# Designing a nanobody against a bacterial nucleotidyltransferase

The target is a bacterial nucleotidyltransferase, possibly a single domain of it: MALRQEILSTLKQAKNALTDRYGIQALALFGSYSREDANTDSDVDILVELKSPIGIRFIDLADELETLLHRKVDLVSRNGIKPKYFASIERDLIYV

The starting nanobody is: QVKLEESGGGLVQAGGSLRLSCAASGRTFDIYLMGWFRQTPGKERELVAAIFRRGRFPHYADSVKGRFTISRDNAKSTVYLQMNSLKPEDTAVYYCAARLFLRSPLYWGPGTQVTVSS

Predicted complex (target, then binder):
């Protein structure tokens, strides 16, 4: 089963609603699920670009993504990540 | 059924550093998310930094990115905030927060005052 494609399809279908609710400019998968080397303990690594800071709702966004994916999520915002860490994940990014 | 307690706050001159700690006690298995918020009088709490269970890619507010570092020690159920190059605008009450599992309420600590003098 292509677990990566299942995750990407779920994110693609949810993107418009999440964008309307949270002001998302971009949504991407990265990390072990993007590389297809995840194990059963792996979190789904998701990068989001936000129009403006959303404060505590960042936690609500992470919870909503976990509900949609039925998996633990490690949510990262593009503006919230240090440039060195962004460079380390850039090649793994799959935007939906 | 989690209790959070912050420590490490205080008075520091601009350009200085402080390290905040937040220890979780009680039912602390596998805390999903820990983070730091701050609040000045008359404003809403703002997210400063958050770190998920694995701690690989912390999230930071733009205003602190490059100056603050969040880390967590899951074995001790503790989160840290290293604050460097402090500015007077960093003056606030800093609150630790935790979410134990999906959809659980946020638990809050009582807060610790950080005051940065010019």
């Amino acid at each position: 089963m292509a677990l990566r494609q299942e995750i990407l399809s779920t994110l693609k279908q949810a993107k418009n609603a999440l964008t309307d609710r949270y002001g998302i400019q971009a949504l991407a998968l990265f990390g072990s699920y993007s590389r297809e080397d995840a194990n059963t303990d792996s979190d789904v690594d998701i990068l989001v670009e936000l129009k403006s800071p959303i404060g505590i709702r960042f936690i609500d966004l992470a919870d909503e993504l976990e509900t949609l994916l039925h998996r633990k999520v490690d949510l990262v915002s593009r503006n919230g990540i240090k440039p060195k860490y962004f460079a380390s994940i850039e090649r793994d990014l799959i935007y939906v | 059924q989690v209790k959070l307690e912050e420590s490490g706050g205080g008075l520091v001159q601009a350009g200085g550093s402080l390290r905040l700690s937040c220890a979780a006690s009680g039912r602390t298995f596998d805390i999903y998310l820990m983070g730091w918020f701050r609040q000045t009088p008359g404003k809403e709490r703002e997210l400063v930094a958050a770190i998920f269970r694995r701690g690989r890619f912390p999230h930071y507010a733009d205003s602190v990115k490059g100056r603050f570092t969040i880390s967590r020690d899951n074995a001790k159920s503790t989160v840290y905030l290293q604050m460097n190059s402090l500015k007077p605008e960093d003056t606030a009450v800093y609150y630790c927060a935790a979410r134990l599992f999906l959809r659980s309420p946020l638990y809050w600590g009582p807060g610790t005052q950080v005051t940065v003098s010019s």

The site on the target includes helix residues such as I59, E66 and Y85, strand residues V73 to S77, and loop residues such as F30, D41, D43 and K72. Each chain is numbered sequentially, without an antibody numbering scheme.

All structures and binding effects here come from computation, not experiment. Each design is built from and compared with the reference, the best design so far. The first reference is the starting nanobody, which cannot be placed reliably on the target.

## L102P

With L102P in CDR3, the design ranks higher and becomes the reference. The nanobody now has a defined position, with its proline against target E66. Proline may steady the loop, but there are no earlier contacts to compare.

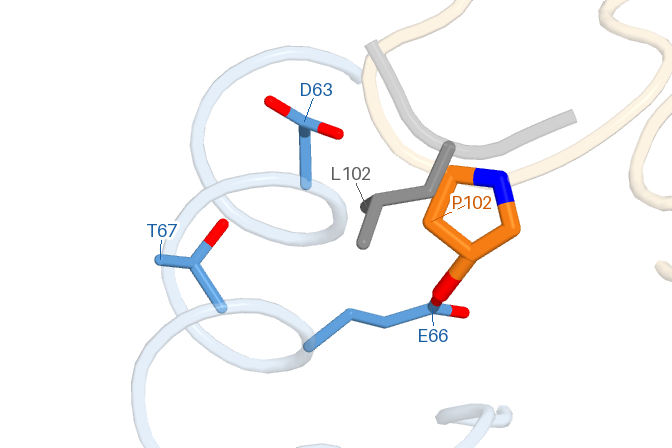
L102P near target D63, E66 and T67, with the old side chain gray, the new one orange and target residues blue. Dashes in these pictures mark polar contacts in a single prediction; some don't hold up in repeat predictions, and the text doesn't count them.

## R53K

R53K in CDR2 lowers predicted affinity. The arginine forms a salt bridge with target D43 and hydrogen-bonds to the D41 backbone, despite lying against the positive K72. With lysine, the placement becomes uncertain. Charge is conserved, so arginine's broader hydrogen-bonding group probably matters.

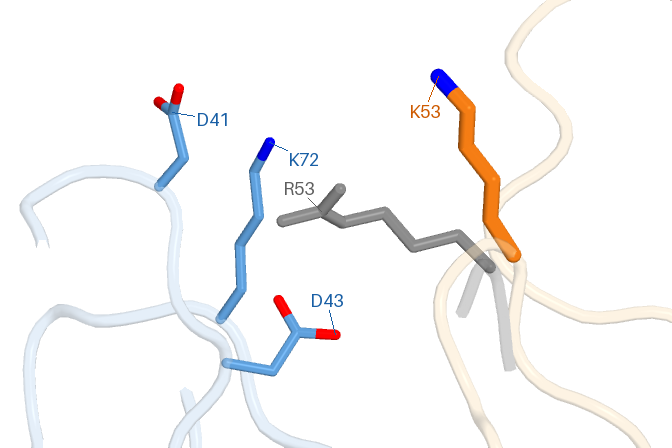
R53K beside target D41, D43 and K72.

## F57S

The CDR2 mutation F57S scores below the reference. Phenylalanine fills a hydrophobic patch of target F30, V76, Y85 and I89. Small, polar serine presumably cannot cover it, and no reliable binding position emerges.

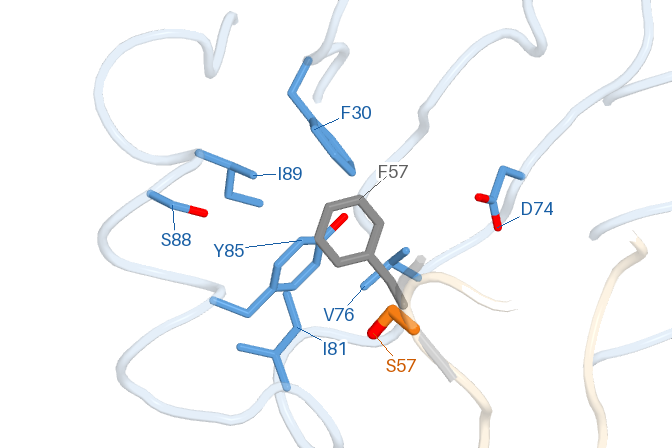
F57S at the patch around target F30, V76, Y85 and I89.

## L33M, P58F and R103I

Combining L33M, P58F and R103I sends computed binding down. In the reference, L33 in CDR1 touches target I59, P58 in CDR2 touches target Y85, and R103 in CDR3 hydrogen-bonds to target D63 and T67. The mutant has no dependable placement, and the mutations' effects cannot be separated.

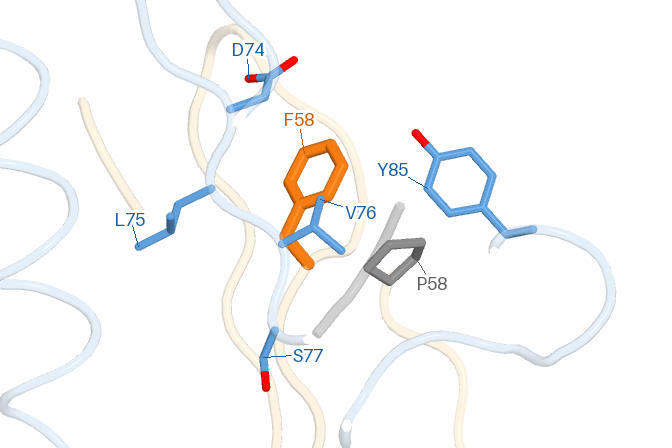
P58F near target V76, S77 and Y85.

## Y32R

Predicted affinity rises with Y32R in CDR1, making this the reference. Tyrosine hydrogen-bonds to target E66 and the V73 backbone. Arginine instead forms a salt bridge with E66 and lies along K72, while nanobody R54 gains a hydrogen bond to the target D41 backbone. Pairing with the acidic helix plausibly explains the gain.

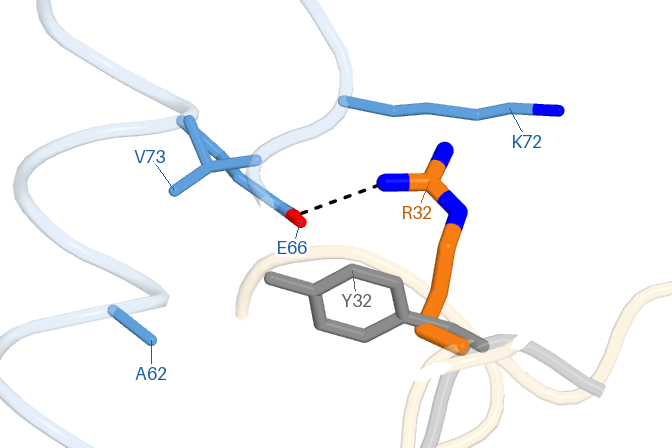
Y32R among target E66, K72 and V73.

## D30S, F57H and P102L

Together, D30S, F57H and P102L rank far lower, and the binding position becomes unclear. Serine cannot keep the salt bridge from D30 in CDR1 to target K72, and histidine puts a polar ring at the hydrophobic patch. P102 only grazes target D63 and E66. No single mutation can be blamed.

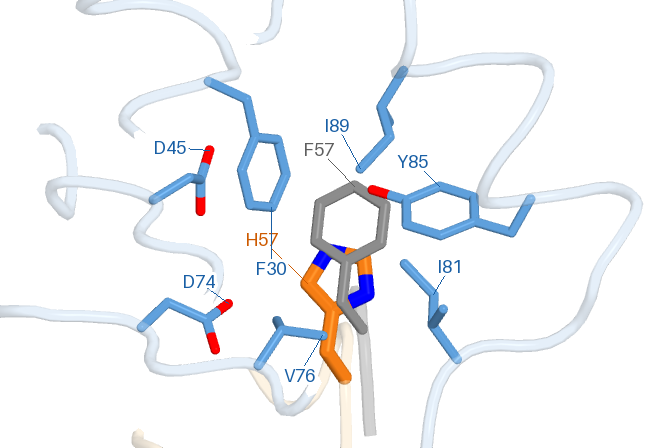
F57H near target F30, V76, I81, Y85 and I89.

## R32Q, F57H and P105R

R32Q, F57H and P105R cause a large fall in predicted affinity. Glutamine removes the charge that pairs with target E66, whereas P105 in CDR3 has no lasting contact to lose. The complex is again unresolved. F57H is common to this design and the previous one, which makes it a suspect.

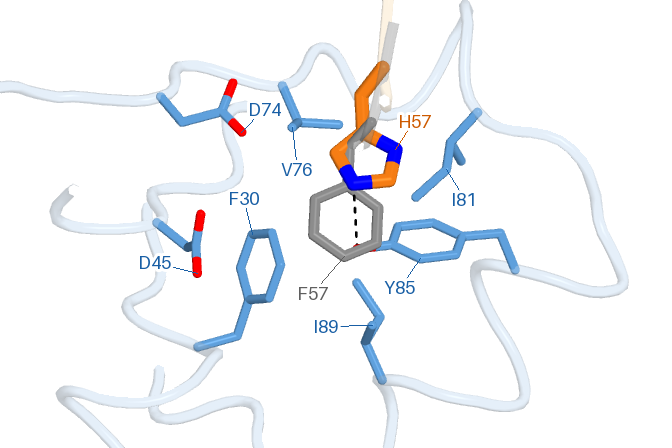
F57H with target F30, D45, V76 and Y85 among its neighbors.

## F57H

F57H alone scores below the reference. Histidine touches target F30 and V76 but lacks phenylalanine's contacts with I81, Y85 and I89. Nanobody R32 also leaves target K72. The smaller, more polar ring seems to suit the patch poorly, though its cost is less than that of either combination.

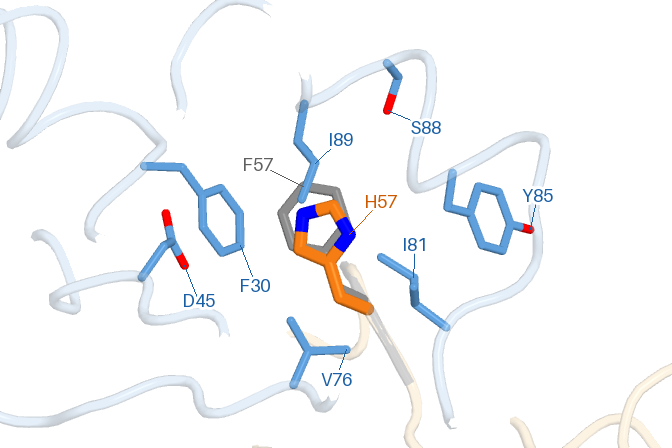
F57H facing target F30, V76, I81, Y85 and I89.

## R54G, F57L and R103K

Computed binding drops sharply with R54G, F57L and R103K. Glycine in CDR2 loses R54's salt bridge and hydrogen bond to target D41. Leucine keeps most of the hydrophobic patch but misses target I89, and K103 retains the backbone hydrogen bond to target D63. Nanobody D30 and R53 also lose bonds to target K72 and D41, respectively, so weakened polar anchoring may contribute.

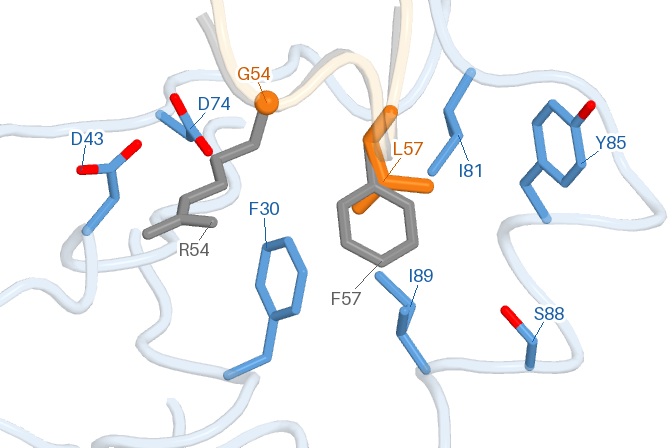
F57L and R54G near target F30, D43, D74, I81 and Y85.

## R32Q, L100E and P102L

The design with R32Q, L100E and P102L ranks far higher and becomes the reference. Q32 trades the salt bridge with target E66 for hydrogen bonds to D43 and the V73 backbone, still touching K72. The restored L102 rests against target E66, as F101 now does. Framework L47 shifts from target F58 to I56 and I59.

Position 100 in CDR3 has no stable contact as either leucine or glutamate, so contacts do not explain its role. R32Q and P102L have each appeared in a lower-ranking design, but alongside F57H. Here the credit belongs to the combination.

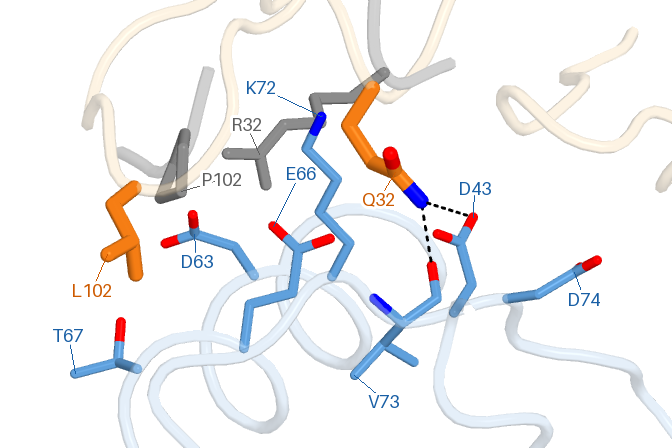
R32Q and P102L near target D43, D63, E66, K72 and V73.

## L33W, R53K and F57Y

With L33W, R53K and F57Y, predicted affinity decreases steeply. Tryptophan still touches target I59, but framework F37 and L47 lose it, perhaps displaced by the added bulk. Lysine loses R53's bonds to target D41 and D43 while staying near the positive K72. Tyrosine still covers the hydrophobic patch. Only R53K is known to cost something alone.

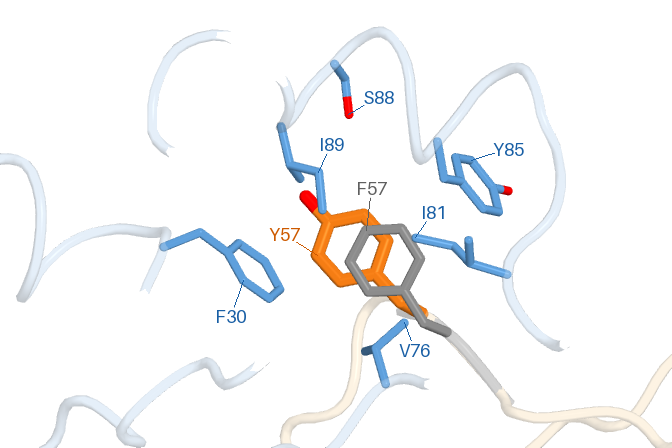
F57Y among target F30, V76, I81, Y85 and I89.

## P105R

P105R leaves computed binding about the same, and the reference stays. Neither residue holds a contact with the target. A new hydrogen bond from nanobody Q32 to target E66 brings no evident benefit.

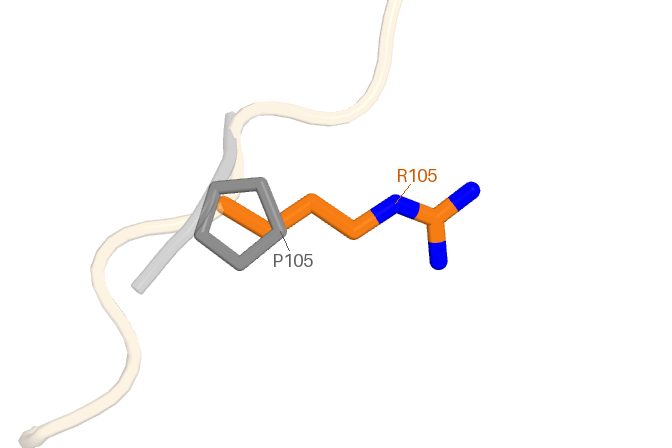
P105R, with no target residue near enough to draw.

## Q32N, L33E and R54G

Q32N, L33E and R54G together score far below the reference. The shorter N32 hydrogen-bonds to target E66 instead of D43, and G54 only brushes D43, where arginine rested. E33 gives up the hydrophobic contact with target I59 and brings a negative charge near E66. Framework F37 and L47 lose target I59 too. Repulsion and lost packing are plausible causes, though neither is isolated.

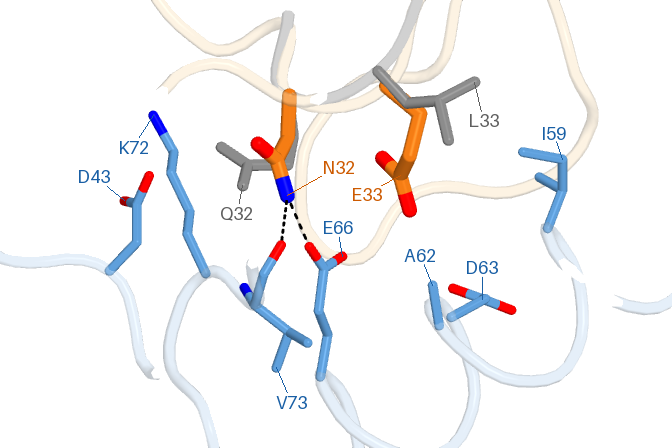
Q32N and L33E near target D43, I59, E66 and K72.

## F101L

Predicted affinity falls with F101L in CDR3. Phenylalanine spans target E66, H70, R71 and K72, whereas leucine reaches only E66 and K72. Nanobody D30 also loses its salt bridge to target K72. A broad, flat ring appears to fit this helix-loop junction better.

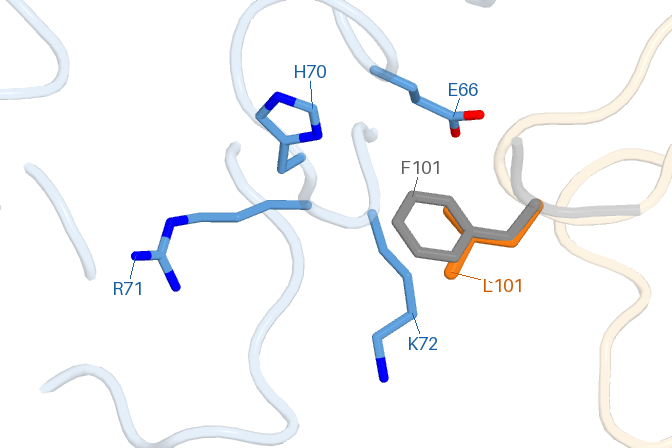
F101L against target E66, H70, R71 and K72.

## R53N

The R53N design ranks lower. Short, neutral asparagine makes no lasting contact, giving up arginine's salt bridges to target D41 and D43. Nanobody Q32 loses target D43 as well. Together with R53K, this suggests that the acidic loop favors arginine's combination of reach, charge and hydrogen bonding.

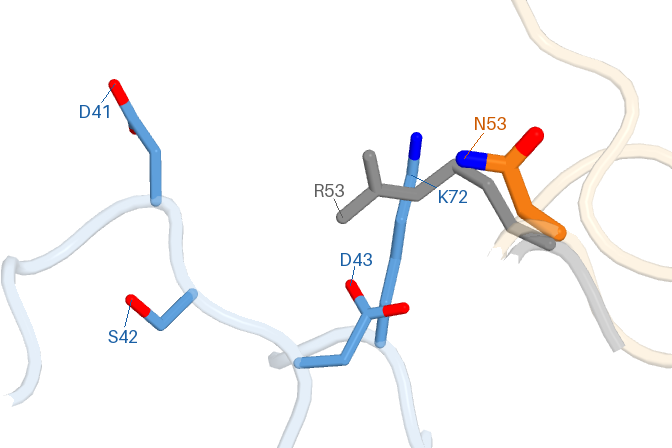
R53N beside target D41, S42, D43 and K72.

## F101R

F101R sends computed binding far down. Arginine keeps only target K72 from the ring's contacts, placing like charges together. Nanobody D30 and Q32 lose their bonds to target K72 and D43, respectively. Repulsion added to lost packing may explain why this costs more than leucine.

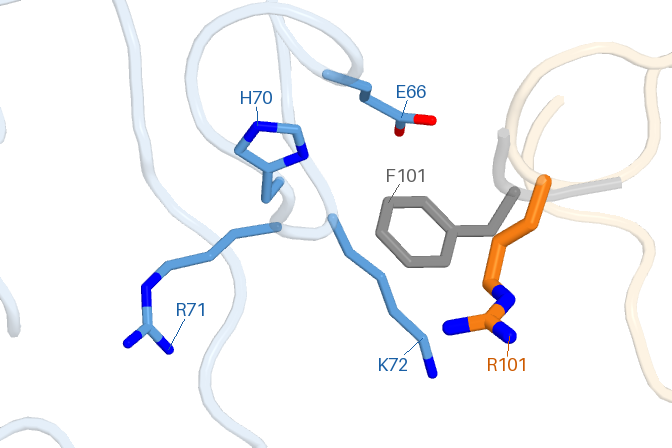
F101R near target E66, H70, R71 and K72.

## The final design

The best design is the one made by R32Q, L100E and P102L: QVKLEESGGGLVQAGGSLRLSCAASGRTFDIQLMGWFRQTPGKERELVAAIFRRGRFPHYADSVKGRFTISRDNAKSTVYLQMNSLKPEDTAVYYCAAREFLRSPLYWGPGTQVTVSS

It ranks far above the start and has a confidently predicted interface. Because position 102 has returned to leucine, its net mutations are Y32Q and L100E.

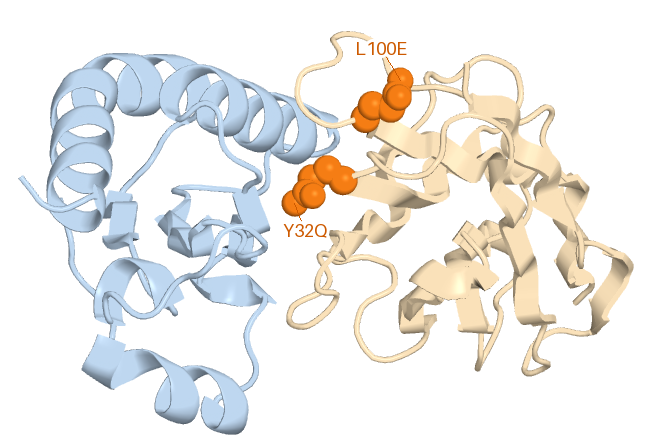
The final complex, with the target pale blue, the nanobody pale orange and side chains that differ from the start as orange spheres.

## What this target wants

The predictions most clearly favor three nanobody residues: arginine at 53 for the acidic D41 and D43 loop, phenylalanine at 57 for the patch around F30, V76 and Y85, and phenylalanine at 101 across E66 and H70 to K72.

In the final model, nanobody L33, F37, L47 and F52 supply hydrophobic contacts to the target helix running from I56 to A62. Nanobody D30, R56 and R99 pair with target K72, D45 and D63, respectively, although these supporting residues are not tested singly. Position 32 appears to suit a long hydrogen-bonding side chain, with glutamine favored in the company of E100 and L102. Position 105 tolerates arginine without gain.

The predictions argue against lysine or asparagine at 53, small or polar replacements at 57, and losing the ring at 101, especially for a positive charge. On the weaker evidence of combined mutations, they also disfavor bulk or negative charge at 33 and glycine at 54.